# Fitting a nanobody to a UPF0033 protein

An isoleucine sits on a helix of our target, a UPF0033 domain-containing protein from Rhodobacterales, its oily side chain right beside a charged arginine. What should a nanobody offer this helix and the neighbouring strands? Every structure and binding effect here is computed by a prediction model, with nothing measured at the bench.

Target sequence: MDTDAYDPGIPPDLVIDTRGLLCPLPVLRARKALKALEPGAILEMSADDPAARIDVPHFCTEQGHVLLSLREDGADLVFRLRKGG

Starting nanobody: EVQLVESGGGLVQPGGSLTLSCAASGFTFSDYVMAWYRQAPGKKRELVAGIFTDGGTRYADSVKGRFTISRDNAKNSVYLQMNSLRAEDTAVYYCAAFTSPTSEWVPFELYWGQGTLVTVSS

Predicted structure:
């Protein structure tokens, strides 16, 4: 599945912070947050569990969401994803 | 241009072992997270194991203690050592590569191999 183009100047529709949480809690929080959003909306999430580098991409693949972009700042990981739908 | 080619699948008895290999080309291998997924008939594709650019690893609970992922950046290859195989490990195994985070926002990229079949006969 092709990743849609992403304009980094567009702010996310929702931001959640899952730092301090270990697998599987960050993606469970993301799943809960996404329930409140319409398809196409952008969620930004932060995490500091190193496993999120795999778990977030896997969550998006499994649930049909699009992982748009990512970055890190030290131990902090930040992801932007678009709700599929 | 990007290619991931799996090999090493086959038929094995329960309790046996196999080593899967994935040869990568078309990107800077050392900059990508590598992973193995598997898909059994009628089931969703599931994560088996992943290995980060720094060598850290992540395993599905169902394979911990039995499977070991490794990478060789000089050979642009990722491996999955599968021991103590069970009937439920029967699946097509896929190699995957995806973007590792950096200090700047980067687009996420995900590439898949064609798969290699592992059959554990019981």
């Amino acid at each position: 599945m092709d990743t849609d183009a992403y304009d980094p100047g567009i702010p996310p529709d929702l931001v959640i912070d899952t730092r301090g949480l270990l697998c599987p809690l960050p993606v469970l929080r993301a799943r809960k947050a996404l329930k409140a959003l319409e398809p196409g909306a952008i969620l930004e999430m932060s995490a500091d569990d190193p496993a999120a580098r795999i778990d977030v991409p896997h969550f998006c693949t499994e649930q049909g969401h699009v992982l748009l972009s990512l970055r890190e700042d030290g131990a902090d990981l930040v992801f932007r994803l678009r709700k599929g739908g | 241009e990007v290619q991931l080619v799996e090999s090493g699948g086959g038929l094995v008895q329960p309790g046996g072992s196999l080593t899967l290999s994935c040869a990568a080309s078309g990107f800077t291998f050392s900059d990508y997270v590598m992973a193995w997924y598997r898909q059994a008939p009628g089931k969703k594709r599931e994560l088996v194991a992943g290995i980060f650019t720094d060598g850290g690893t992540r395993y599905a609970d169902s394979v911990k203690g039995r499977f070991t992922i490794s990478r060789d950046n000089a050979k642009n290859s990722v491996y999955l050592q599968m021991n103590s195989l069970r009937a439920e490990d029967t699946a097509v195994y896929y190699c995957a590569a995806f973007t590792s985070p950096t200090s700047e926002w980067v687009p996420f990229e995900l590439y898949w191999g064609q798969g290699t079949l592992v059959t554990v006969s019981s």

That pair is target I54 and R53. Numbering is sequential along each chain, following no antibody scheme, and residues are the binder's unless marked as the target's. Each round alters the current lead, initially the starting nanobody, and is judged against it.

## Round 1

Problem: Rate F to R at position 52 with T to I at 102: helps, hurts, or neutral?

Solution: Hurts badly, by prediction. F52 in CDR2 rests against target P50, R53 and I54, so arginine may bring like charges together. T102 bonds to target E72 through its backbone, which isoleucine could also do.

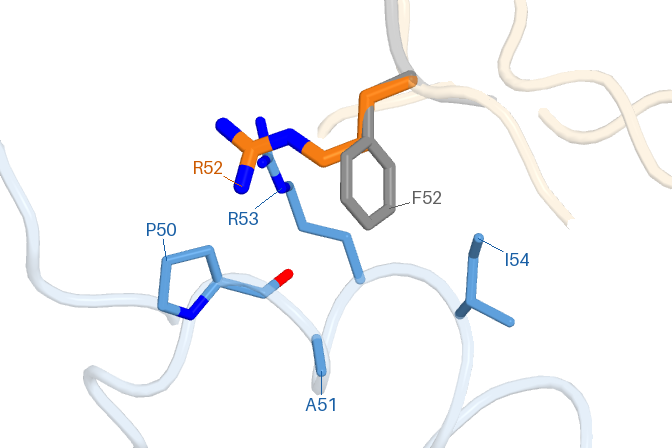
F to R at position 52, overlaid on the earlier pose, with the old side chain gray, the new orange, and target P50, R53 and I54 blue. Only one of the repeated predictions is pictured each time, with dashes for its possible hydrogen bonds; only those that persist from model to model count as bonds in the text.

## Round 2

Problem: Does G to Y at position 50 with W to Q at 105 leave affinity intact?

Solution: No, predicted affinity drops steeply. G50 only grazes target I54, and tyrosine may not fit there. W105 in CDR3 spreads over target S69, L70, R71, V78 and R80, a surface glutamine probably cannot cover.

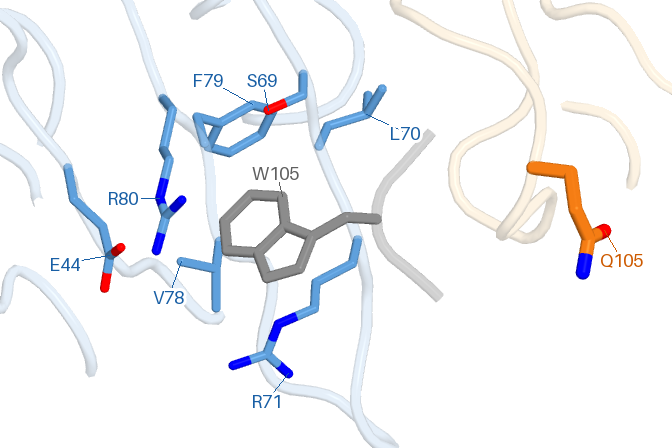
W to Q at position 105, overlaid on the earlier pose beside target S69, R71, V78 and R80.

## Round 3

Problem: Is combining P to E at position 101, W to Y at 105 and F to M at 108 likely to harm binding?

Solution: Yes, the predicted harm is severe. P101 nestles among target R53, L70, R71, E72 and L77, while F108 meets target P57, L67 and L70. Added charge or lost ring surface could each be responsible.

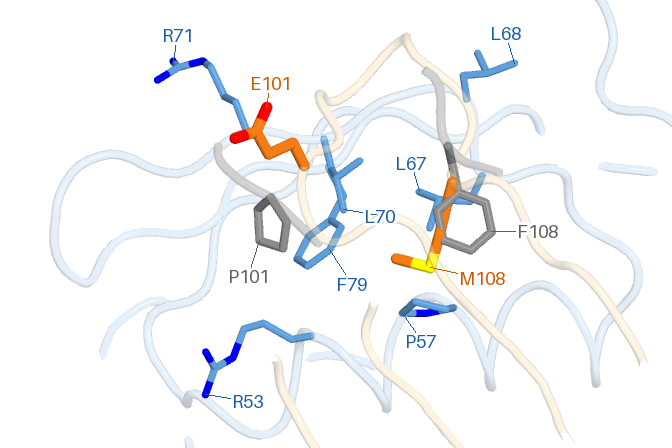
P to E at position 101 and F to M at 108, overlaid on the earlier pose near target R53, P57 and L70.

## Round 4

Problem: Would you expect G to L at position 50 with F to E at 98 to help engagement?

Solution: No, it is expected to hinder engagement greatly. F98 lies against target I54 and P57, nonpolar partners poorly suited to a carboxylate. Leucine may also crowd position 50.

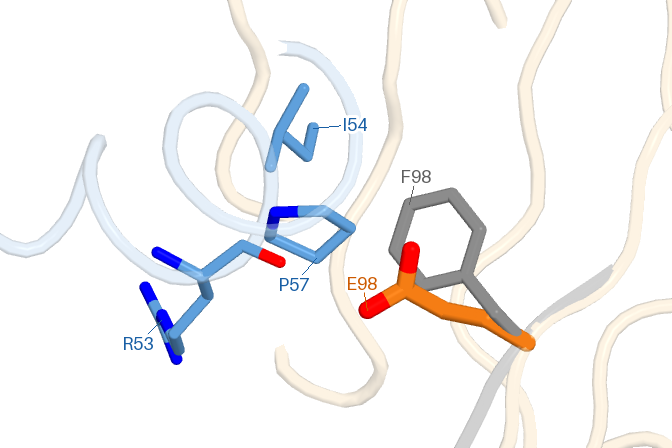
F to E at position 98, overlaid on the earlier pose beside target I54 and P57.

## Round 5

Problem: Rate P to L at position 101, T to V at 102 and F to Y at 108: helps, hurts, or neutral?

Solution: Hurts greatly in the model. The variant cannot be placed reliably, so we can only infer why: losing proline may loosen CDR3, or tyrosine's hydroxyl may sit badly near target L67 and L70.

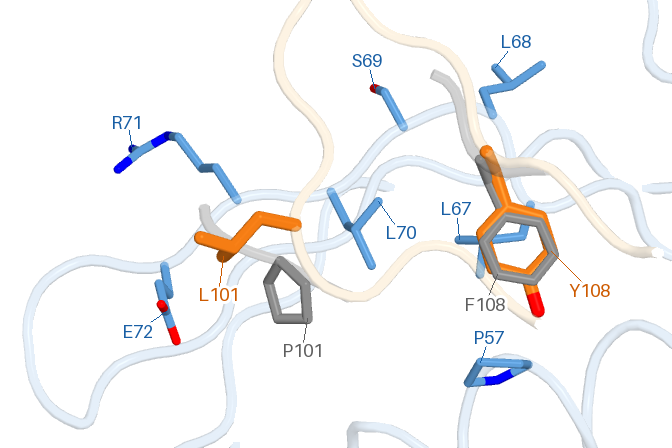
P to L at position 101 and F to Y at 108, overlaid on the earlier pose along target L67 through E72.

## Round 6

Problem: Does affinity survive V to Y at position 33, D to I at 54 and W to L at 105?

Solution: No, computed affinity falls sharply. Isoleucine cannot reproduce D54's salt bridge to target R53, and leucine lacks tryptophan's breadth. Tyrosine may also be too bulky where V33 meets target I54.

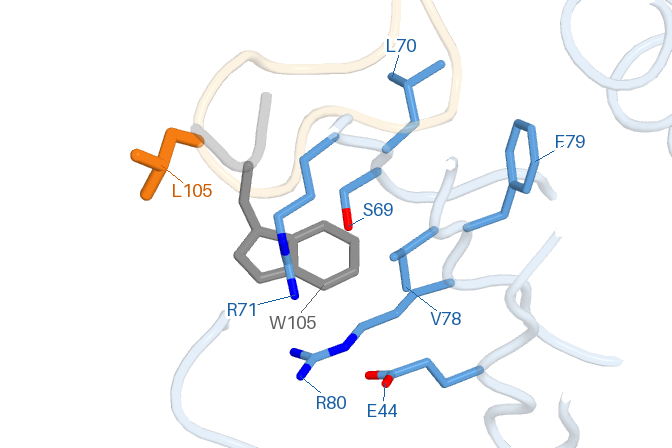
W to L at position 105, overlaid on the earlier pose near target R71, V78 and R80.

## Round 7

Problem: Is F to Y at position 52 with F to L at 108 likely to be harmful?

Solution: Yes, it is predicted to be very harmful, although both changes look conservative. One adds a hydroxyl near target P50 and I54; the other removes a ring from target P57, L67 and L70. Either might spoil the fit.

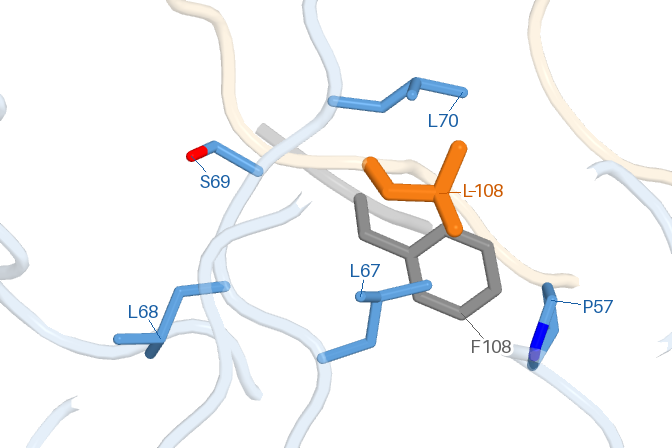
F to L at position 108, with target P57, L67 and L70.

## Round 8

Problem: Would you expect F to Y at position 98, T to A at 99 and T to V at 102 to help?

Solution: No, modelled engagement weakens. Y98 still meets target I54 and P57, and V102 keeps the backbone bond, but A99 loses target L70. Elsewhere, Y37's hydrogen bond to target H58 and D54's salt bridge disappear, apparently outweighing new packing on target A51, R53 and E62.

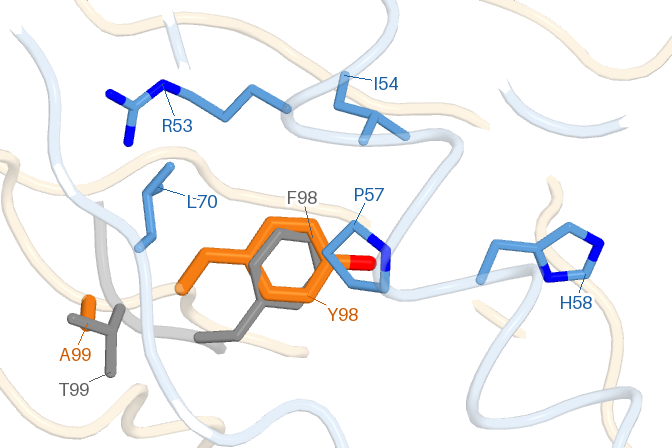
F to Y at position 98 and T to A at 99, with target I54, P57 and L70.

## Round 9

Problem: Rate T to Y at position 99 with S to H at 103: helps, hurts, or neutral?

Solution: Hurts severely, by prediction, so the start remains the current lead. T99 sits against target L70, where a large ring may clash. S103 merely brushes target R71 and E72, leaving histidine's part unclear.

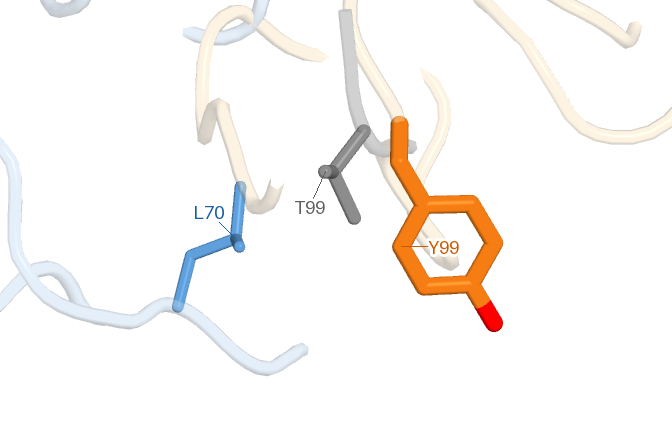
T to Y at position 99, overlaid on the earlier pose beside target L70.

## Round 10

Problem: Does R to Y at position 58 with S to K at 103 leave affinity intact?

Solution: Predicted affinity actually increases, and this becomes the current lead. Y58 keeps contact with target I54 but gives up target A51 and the salt bridge to target D55. K103 forms a salt bridge with target D73, which may compensate, even as V33 and V106 lose some packing. Neither change is tested alone.

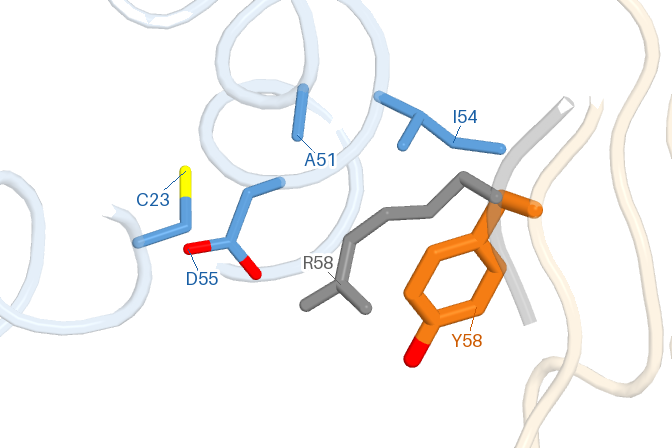
R to Y at position 58, with target A51, I54 and D55.

## Round 11

Problem: Is combining Y to K at position 58, F to L at 98 and E to G at 104 likely to be harmful?

Solution: No, it is predicted to be roughly neutral, and the current lead stays. K58 trades target I54 for a salt bridge with target D55. L98 keeps target P57 but loses target I54, and position 104 remains peripheral. Gains and losses may cancel.

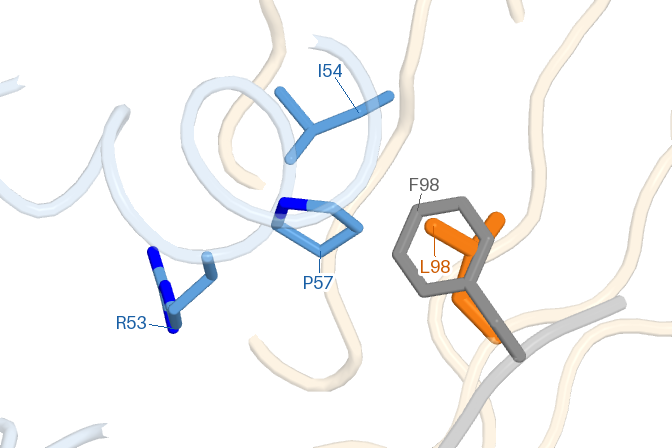
F to L at position 98, with target R53, I54 and P57.

## Round 12

Problem: Would you expect T to H at position 102 with F to Y at 108 to help?

Solution: No, predicted engagement is far poorer. As in round 5, a hydroxyl may be unwelcome among target P57, L67 and L70. Both rounds also alter T102, however, so we cannot separate the causes.

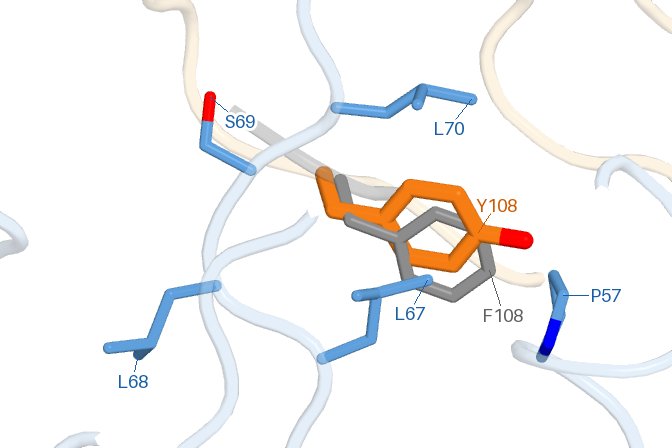
F to Y at position 108, with target P57, L67 and L70.

## Round 13

Problem: Rate P to D at position 101 with W to F at 105: helps, hurts, or neutral?

Solution: Hurts heavily in the model. Aspartate would put charge beside target L70 and L77. Phenylalanine, though aromatic, may be too small to replace W105, which now also reaches target P8.

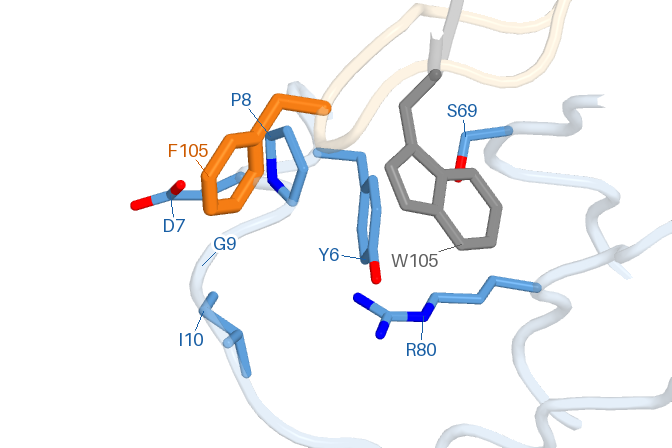
W to F at position 105, overlaid on the earlier pose near target P8, S69 and R80.

## Round 14

Problem: Does affinity survive V to I at position 33, F to L at 52 and E to G at 104?

Solution: Yes, computed affinity even rises, and all three changes carry forward. V33 has no steady contact in the round 10 design, whereas the longer I33 reaches target R53 and I54, a plausible contribution. L52 retains those same partners, and G104 stays marginal. Y58 gains target A51, while D54's salt bridge and L47's contact with target I54 lapse.

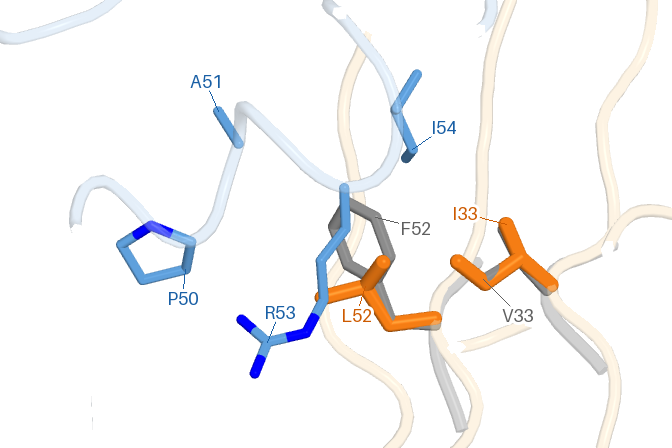
V to I at position 33 and F to L at 52, with target R53 and I54.

## Round 15

Problem: Is combining I to D at position 33, V to E at 106 and F to D at 108 likely to be harmful?

Solution: Yes, the predicted loss is large. Acids replace nonpolar side chains facing target I54, P57, L67 and L70, and burying charge is costly. The backbone bonds from V106 to target L70 and F108 to target L68 may suffer too.

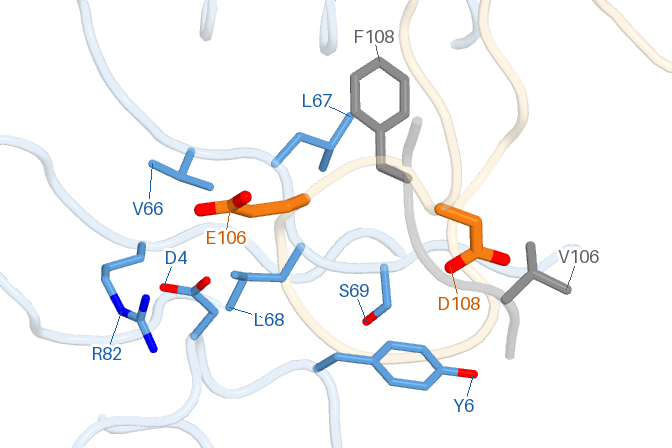
V to E at position 106 and F to D at 108, overlaid on the earlier pose near target Y6, L67 and L68.

## Round 16

Problem: Would you expect L to F at position 52 with F to L at 98 to help?

Solution: Yes, it is predicted to help, and both changes are kept. F52 still meets target R53 and I54, while L98 keeps only target P57. D54's salt bridge and L47's contact with target I54 return, though Y58 loses target A51. Together, the changes may seat CDR2 better against the helix.

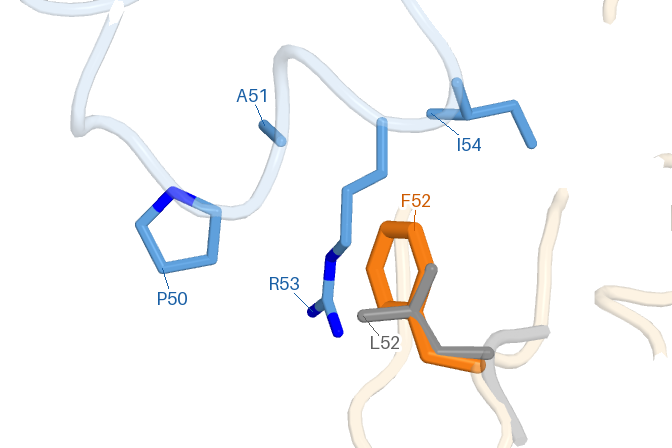
L to F at position 52, with target P50, A51, R53 and I54.

## What this target wants

The round 16 design ranks highest, with predicted binding far better than the start's. It carries I33, Y58, L98, K103 and G104.

Final sequence: EVQLVESGGGLVQPGGSLTLSCAASGFTFSDYIMAWYRQAPGKKRELVAGIFTDGGTYYADSVKGRFTISRDNAKNSVYLQMNSLRAEDTAVYYCAALTSPTKGWVPFELYWGQGTLVTVSS

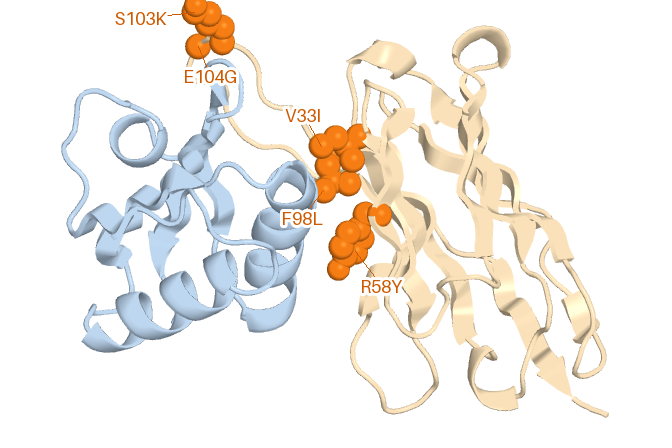
The whole final complex, target pale blue and binder pale orange, with side chains that differ from the start as orange spheres.

On the helix, the predictions favor nonpolar and aromatic cover for target R53, I54 and P57, supplied by I33, L47, F52, Y58 and L98. Polar partners complete the fit: D54 pairs with target R53, and Y37 hydrogen bonds to target H58.

Along the strands, they favor a CDR3 whose backbone bonds to target L68, L70 and E72, with compact T99, rigid P101, broad W105 and nonpolar, aromatic F108. Lysine at 103 may suit target D73, although that salt bridge is not among the final design's steady contacts.

They disfavor acids on the nonpolar patches, arginine at 52, bulk at 50 or 99, and replacements at 101, 105 or 108. Because every round combines changes, each of these preferences remains an inference.